Fitting a minibinder to a charged patch on a HAD family hydrolase

A protein surface that mixes arginine and lysine with exposed aromatic rings poses an awkward chemical problem. The charged tips favor water or an opposite charge, while the carbon stems and nearby rings favor burial. The site here, on a HAD family hydrolase from Micrococcaceae, spreads that mixture across a helix and a neighboring loop, and the binder has 69 residues with which to match it. Every structure and binding outcome below is a computational prediction, not a measurement.

The target sequence: MTKNEPLSDARNGGGPMKPVILLDIDGVLNPSVCPGSGGDRPVLLLSHAKRALVRRLARSGKIAWVSTWPADMVAGLEAQLGLDTEPLRVTMVFRPADADVPTPKLTSVKRWLYRMGATDESDWDSVVWVDDVLGPDARTWAGEHDQPVHMEQPDPASGLTEGHVAGVEAFVAGKGR

The starting binder: MTKKELVYKFWKILEEINKDYPYYPISGKEERNKIYNSLIKLRKEVKKAGNMDDFFIEWLDEIIEMYEQ

Predicted complex (target, then binder):
């Protein structure tokens, strides 16, 4: 008899691990860009409604930003959220070919997930991706990925809604199927 | 060298690239050459180790190609 899979205490008592939640900013959170603060760099301001929604997502899983915003602007956004754990950040490295595909971020996401797994930094067994740009290529990838992938695609005009967050919460609850 | 160590080395180079430019970076010839040399050195280590999958190798080769110019 082989000892193949040690289980964590959390799995024994609480079921499956929480997902990583790949979370875009533009078209999803739609922060205001304010130029007046200090005259140095613009700041991102989240509405109260969006802050509440992001806090709910953070209770459902590990947030990883999928954004091209500079790190200091994203840090300013994080300061408004008061999350218990520091979000991760997907490393974005765009190739020229990415301009010609339906989901330009897809290759960066795939590579980041590969790295996190290969370096033993992934604390998740499923993926949620919340982004206003999720084309057929991303959906095909989601069906091929080794872990379950759940997608929510807000309308970029209104961004993240309670309905999208409820969909993520239902996915997390349903992983016990 | 282990798969984990090689992936971590590559990731450190990508962090340096991403720090300044999330797309096609680099205005400085000296900085560009330094990154290229690091990538080439890593590619030699990957070949010597012989333990990396096609996904990693294709990824590394794409980044090298971006810096050849």
């Amino acid at each position: 008899m082989t000892k193949n899979e040690p289980l964590s205490d959390a799995r024994n008592g609480g079921g499956p691990m929480k997902p990583v939640i790949l979370l875009d900013i533009d078209g999803v959170l739609n922060p205001s860009v304010c130029p007046g603060s200090g005259g140095d760099r613009p700041v991102l301001l989240l509405s109260h409604a969006k802050r509440a929604l992001v806090r709910r997502l953070a209770r459902s899983g590990k947030i990883a930003w999928v954004s091209t915003w500079p790190a200091d602007m994203v840090a300013g956004l994080e300061a408004q959220l008061g999350l218990d754990t520091e979000p991760l950040r997907v490393t974005m490295v765009f190739r020229p070919a990415d301009a010609d595909v339906p989901t330009p971020k897809l290759t960066s996401v795939k590579r980041w997930l590969y790295r996190m797994g290969a370096t033993d930094e992934s604390d998740w067994d499923s993926v949620v991706w919340v982004d206003d740009v999720l084309g057929p290529d991303a959906r095909t990838w989601a069906g091929e990925h080794d872990q379950p992938v759940h997608m929510e695609q807000p309308d970029p005009a209104s961004g993240l809604t309670e309905g999208h967050v409820a969909g993520v919460e239902a996915f997390v609850a349903g992983k016990g199927r | 060298m282990t798969k984990k160590e090689l992936v971590y080395k590559f990731w450190k180079i990508l962090e340096e690239i991403n720090k300044d430019y999330p797309y096609y970076p680099i205005s400085g010839k000296e900085e560009r050459n330094k990154i290229y040399n690091s990538l080439i050195k890593l590619r030699k280590e990957v070949k010597k180790a012989g333990n990396m999958d096609d996904f990693f190798i294709e990824w590394l080769d794409e980044i090298i190609e971006m810096y050849e110019q």

In the starting model, the binder's first helix lays Lys4, Val7 and Trp11 along the target's Arg115 to Asp120 stretch, while its Asn18 and Tyr23 reach target loop residues Thr91 and Phe94. Binder Asp53, Phe55, Phe56 and Trp59 gather around target Tyr114, and binder Glu62 pairs with target Arg95 and Arg111. Each step mutates the baseline, the best design so far, and is judged against it.

The first step is N18A/E62F, and its predicted binding falls far below the baseline's. Alanine shortens the first-helix side chain that rested on target Thr91, while phenylalanine removes the third-helix salt bridges to target Arg95 and Arg111. The model finds no reliable placement for the binder, and either mutation could be responsible.

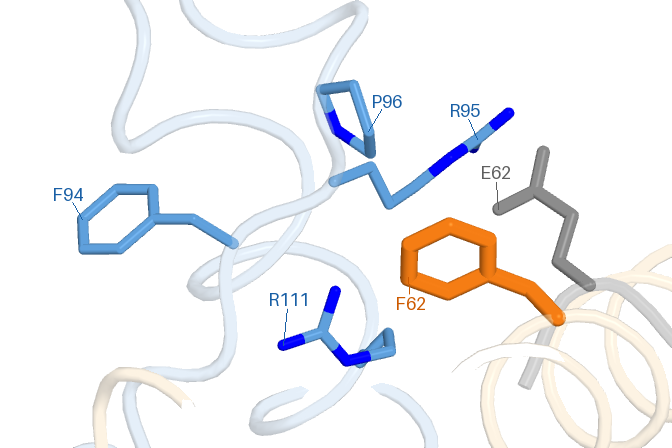
E62F near target Phe94, Arg95, Pro96 and Arg111, with the old side chain in gray, the new one in orange and target residues in blue. These views use one predicted model apiece and draw its polar contacts as dashes; the text counts only contacts that most of the models share.

Following E62Y, predicted binding is sharply reduced. This time the glutamate alone is replaced, and again the complex has no dependable pose. A bulky ring may fit poorly beside the target arginines, though this result cannot separate the ring's arrival from the charge's departure.

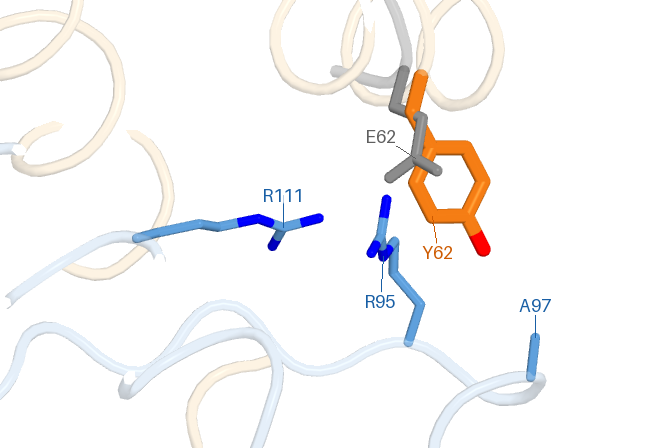
E62Y with target Arg95, Ala97 and Arg111.

For K4I/F56M, the computed effect on binding is unfavorable. Near the start of the first helix, binder Lys4 lay against target Thr119 and formed a salt bridge with Asp120. Isoleucine cannot pair with that acid and only grazes target Ala118 and Thr119. In the third helix, methionine keeps the contact with target Tyr114. The lost salt bridge is a plausible cost, but so is trading a flat ring for a flexible chain.

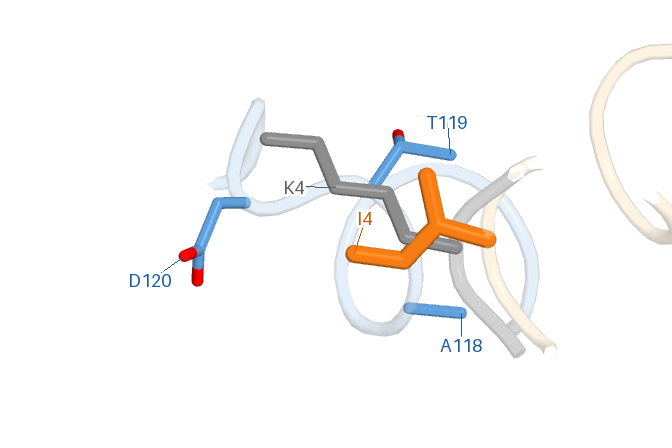
K4I with target Ala118, Thr119 and Asp120.

With D53F in place, modelled binding is about the same as the baseline's. Binder Asp53, in the loop before the third helix, hydrogen-bonded to target Tyr114, whereas phenylalanine finds no lasting partner. Neighboring binder Asp54 takes over the hydrogen bond, which may cushion the loss. The baseline keeps Asp53.

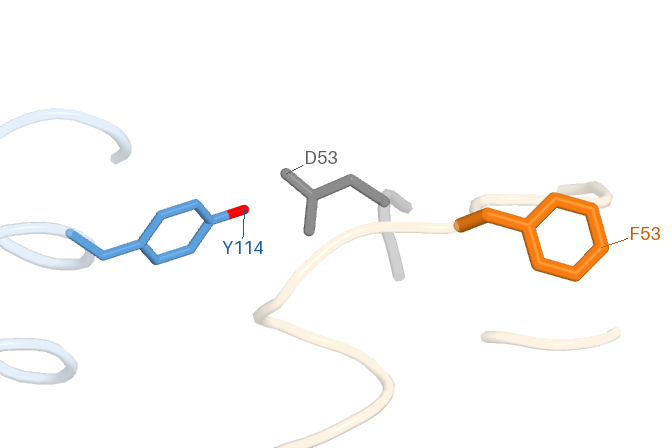
D53F with target Tyr114.

The D53Y/M66A variant is predicted to underperform the baseline by a wide margin. As before, the ring at binder position 53 makes no sustained contact and Asp54 bonds to target Tyr114. Late in the third helix, binder Met66 only brushed target Phe94, and alanine brushes Arg95 and Pro96. Phenylalanine's neutral result casts some suspicion on M66A, but tyrosine is a different residue, and the contacts do not explain so large a drop.

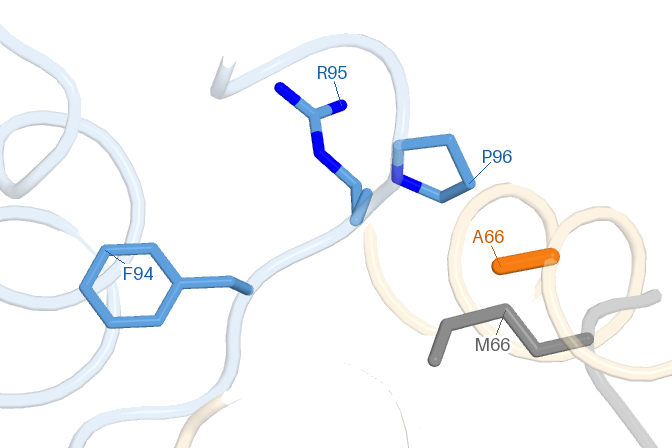
M66A with target Phe94, Arg95 and Pro96.

Following N18I, predicted binding is enhanced. Asparagine at this first-helix position rested on target Thr91. Isoleucine keeps that contact and also reaches target Val93. A branched hydrocarbon probably suits the methyl groups of threonine and valine better than an amide, which is costly to pull out of water. N18I joins the baseline.

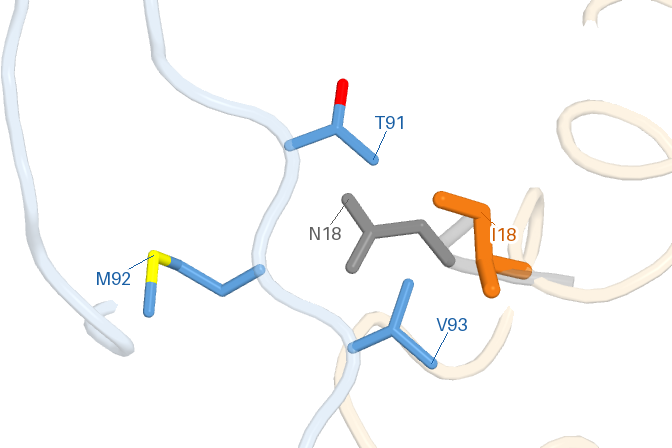
N18I with target Thr91, Met92 and Val93.

The computed effect of F56Y is strongly unfavorable. It adds just a hydroxyl, yet the ring loses its steady contact with target Tyr114 and the whole binder shifts. Binder Tyr8 now meets target Thr119 and binder Glu15 pairs with target Arg115, but binder Lys4, Val7 and Trp11 give up packing against target Thr119, Arg115 and Thr91, respectively. The original arrangement seems to have little room for a polar tip here.

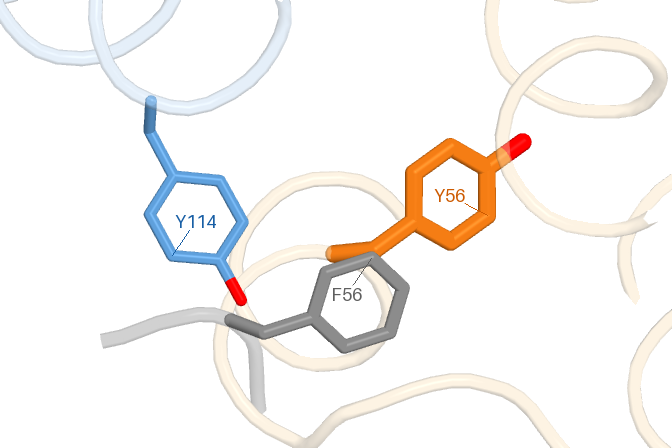
F56Y with target Tyr114.

With W59F in place, binding is predicted to be stronger than the baseline's. The smaller third-helix ring packs against target Arg111, as tryptophan did. The change appears next door, where binder Trp11 gains a hydrogen bond to target Thr91 and packing against Arg111. Trimming one ring may let the other settle more closely. W59F is carried forward alongside N18I.

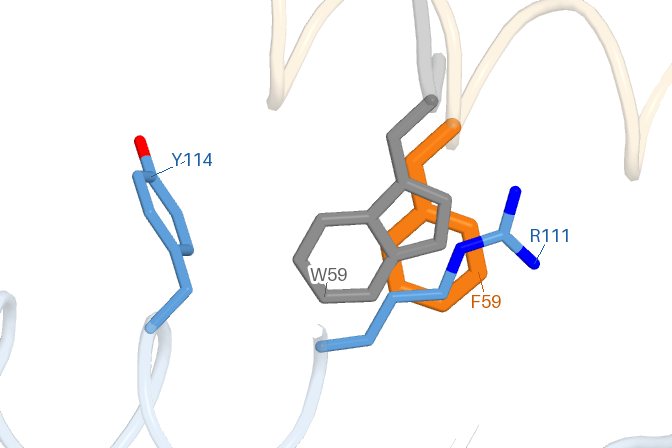
W59F with target Arg111 and Tyr114.

E62F, now alone on this updated baseline, is predicted to underperform it. The ring lies against target Arg95 but cannot make glutamate's salt bridges to Arg95 and Arg111. Binder Phe59 picks up target Val93, while binder Trp11 loses target Trp112. Together with the tyrosine result, this suggests that an aromatic ring is a poor match for position 62.

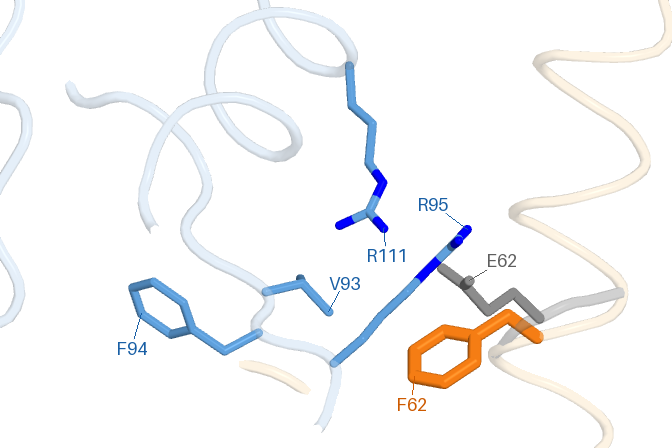
E62F with target Val93, Phe94, Arg95 and Arg111.

Following I18M, modelled binding is reduced. Isoleucine sat against target Thr91, while methionine only skims Thr91 and Met92. Both are hydrophobic, so the difference likely lies in shape: isoleucine holds its bulk near the backbone, and methionine's longer chain has more freedom to wander. Ile18 stays.

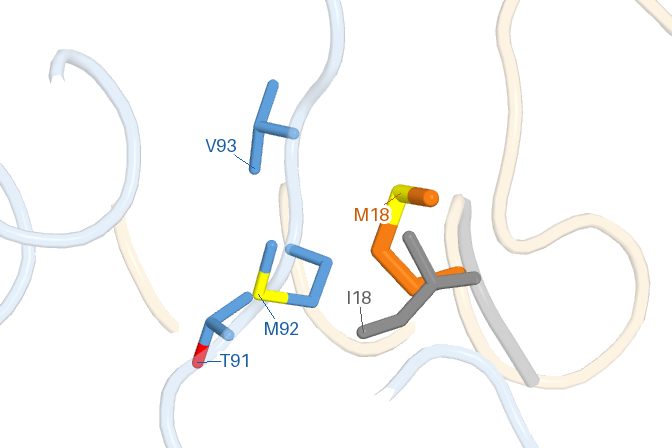
I18M with target Thr91, Met92 and Val93.

For L14R/F59Y, the predicted effect is heavily unfavorable. Arginine in the first helix makes only glancing contact with target Thr91 and Val93, as leucine did, and tyrosine still rests on target Arg111. However, binder Trp11 loses both its hydrogen bond and its packing with target Thr91, and binder Val7 loses target Arg115. Either the new charge or the new hydroxyl could be unsettling this largely nonpolar cluster.

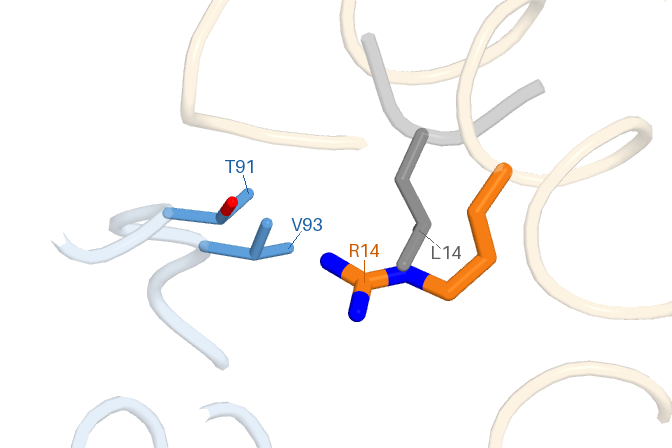
L14R with target Thr91 and Val93.

With Y21F/E62K in place, computed binding is stronger than the baseline's. In the binder loop, Tyr21 scarcely reached target Pro70, and phenylalanine has no consistent contact. Lysine gives up the salt bridges at position 62 and lies against target Arg95, despite their like charges. Elsewhere, binder Phe10 gains target Arg111, Leu14 gains Val93 and Phe59 gains Lys110, although binder Phe55 loses Arg111.

The extra packing may outweigh the charge penalty, and lysine's flexible stem may fit where rings did not. Neither mutation can take the credit alone, but the salt bridges are evidently dispensable in this combination. Both mutations enter the baseline.

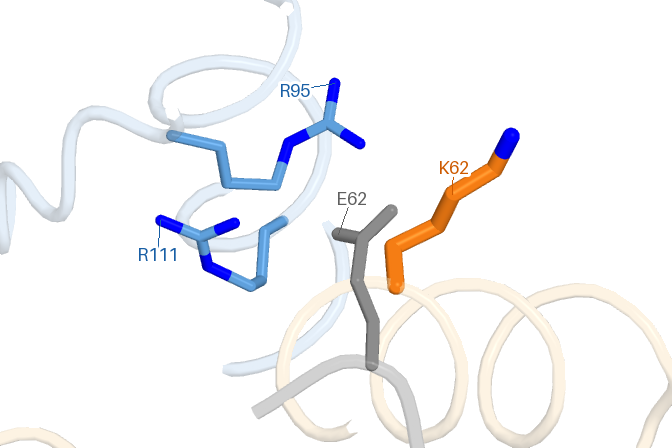
E62K with target Arg95 and Arg111.

The F55L variant's predicted binding greatly underperforms the baseline. Binder Phe55, early in the third helix, packed against target Tyr114, and with leucine there the model cannot place the binder with confidence. Leucine is also hydrophobic, so the ring's size and flat face probably matter.

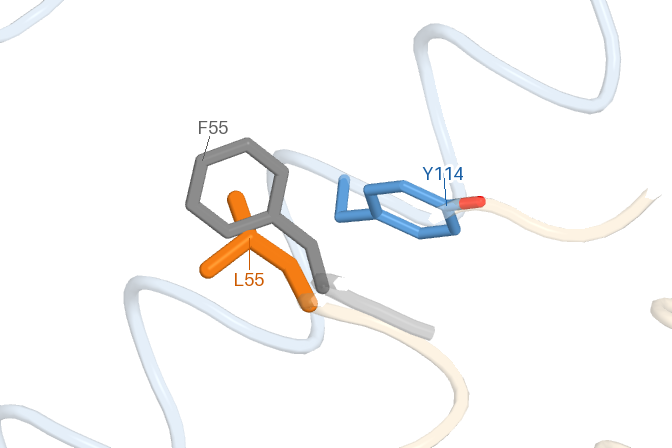
F55L with target Tyr114, the variant overlaid on the earlier design's pose.

Following Y24D/M66I, predicted binding is severely reduced, and no trustworthy pose emerges. In this baseline, binder loop residue Tyr24 covers target Phe94 and Pro96, and binder Met66 lies across target Val93 and Arg95. Aspartate puts a charge by a nonpolar patch, while isoleucine has less reach than methionine. Either could hurt.

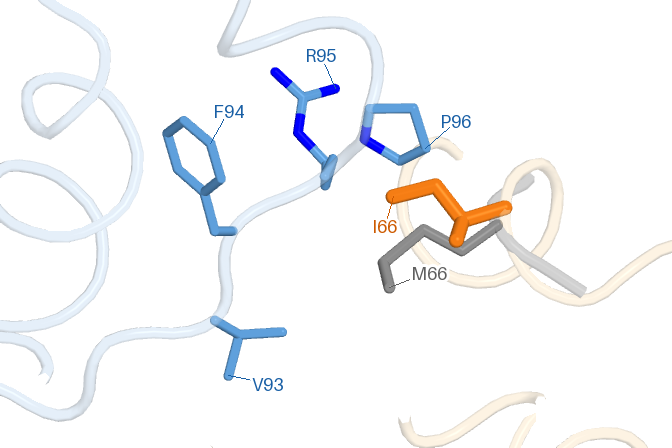
M66I with target Val93, Phe94, Arg95 and Pro96, the variant overlaid on the earlier design's pose.

The computed effect of Y24M is roughly nil. Methionine lets go of target Phe94 and Pro96 without finding another stable contact, so the tyrosine's packing appears optional. The preceding drop therefore more likely reflects aspartate itself, M66I or their combination. The baseline retains Tyr24.

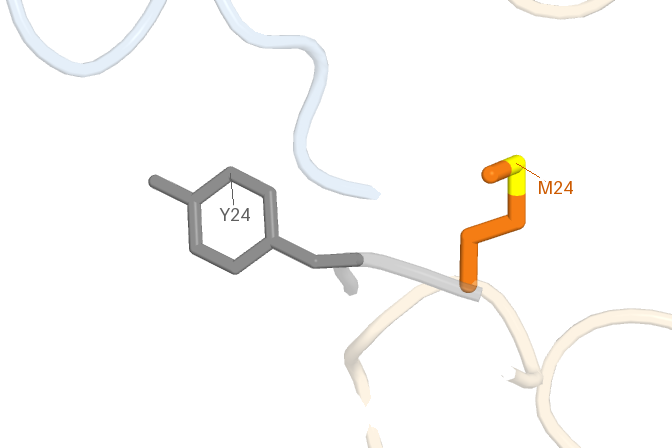
Y24M with the old binder overlaid on the new pose and no target residue near enough to draw.

With L14Y/F59I in place, binding is predicted to be far weaker than the baseline's. Binder Leu14 rested on target Val93, and binder Phe59 spanned target Lys110, Arg111 and Tyr114. The variant has no well-defined position on the target. Tyrosine may crowd the first spot, or isoleucine may underfill the second.

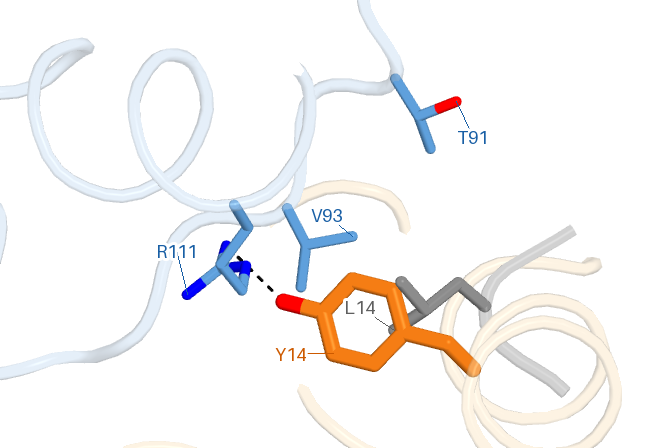
L14Y with target Thr91, Val93 and Arg111.

The W11D variant falls far short of the baseline in predicted binding. Binder Trp11 hydrogen-bonded to target Thr91 and packed against Thr91, Arg111, Trp112 and Arg115. An acid might look attractive beside arginines, but no convincing complex forms in the model. Aspartate probably cannot make up for the broad surface of the indole ring.

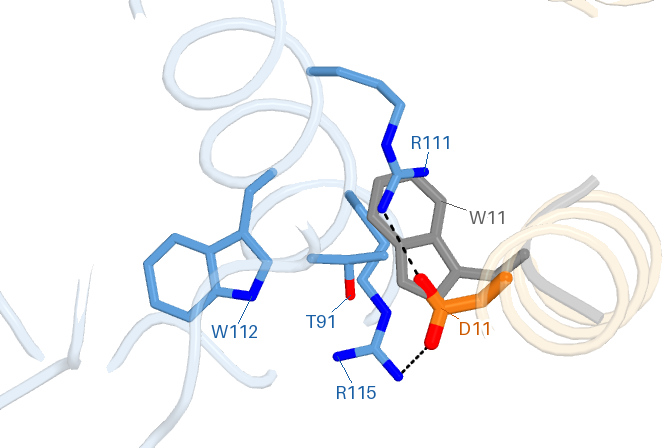
W11D with target Thr91, Arg111, Trp112 and Arg115.

Following F56W/I63D, modelled binding is much reduced, and the binder's placement becomes uncertain. Tryptophan enlarges the ring that met target Tyr114, and aspartate replaces a third-helix isoleucine that lay against target Arg95. Crowding would fit the earlier sensitivity of position 56, but losing hydrophobic packing at 63 could also explain the result.

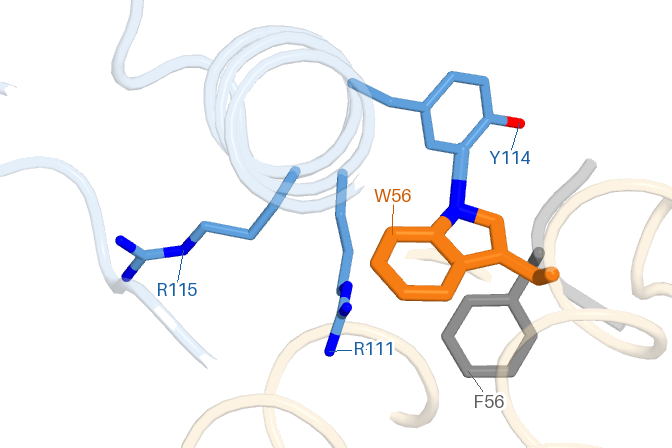
F56W with target Arg111, Tyr114 and Arg115.

The best design overall carries N18I/Y21F/W59F/E62K. It is predicted to bind far better than the starting design, with a confidently modelled interface.

Its sequence: MTKKELVYKFWKILEEIIKDFPYYPISGKEERNKIYNSLIKLRKEVKKAGNMDDFFIEFLDKIIEMYEQ

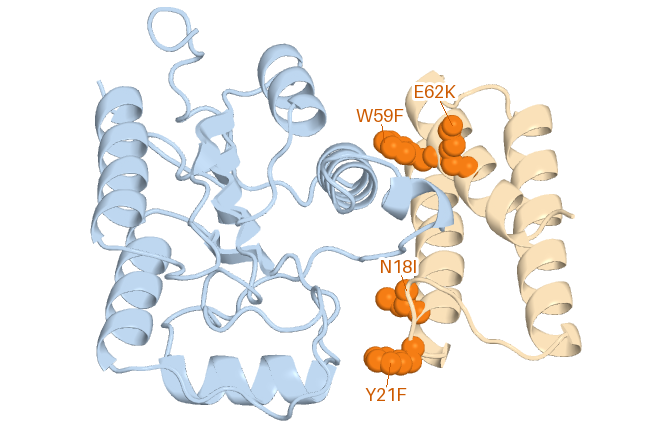
The whole final complex, with the target in pale blue, the binder in pale orange and the side chains that differ from the start as orange spheres.

The predictions favor a binder that meets this charged site largely with well-fitted rings and hydrocarbon. Binder Trp11 lies among target Thr91, Arg111, Trp112 and Arg115, and phenylalanines at binder positions 55, 56 and 59 gather around target Tyr114. Along the target's Thr91 to Arg95 loop, the favored choice is a compact, branched Ile18, with binder Leu14, Ile63 and Met66 supplying more packing. Those three, like Lys4 opposite target Asp120, were changed only in pairs, so their individual importance is unsettled.

Binder positions 24 and 53 look more forgiving, tolerating methionine and phenylalanine respectively. Position 62 can hold glutamate or, at least alongside Phe21, lysine. The predictions argue against rings at 62, leucine at 55, tyrosine at 56, methionine in place of Ile18, and trading Trp11 for an acid simply because arginines are nearby.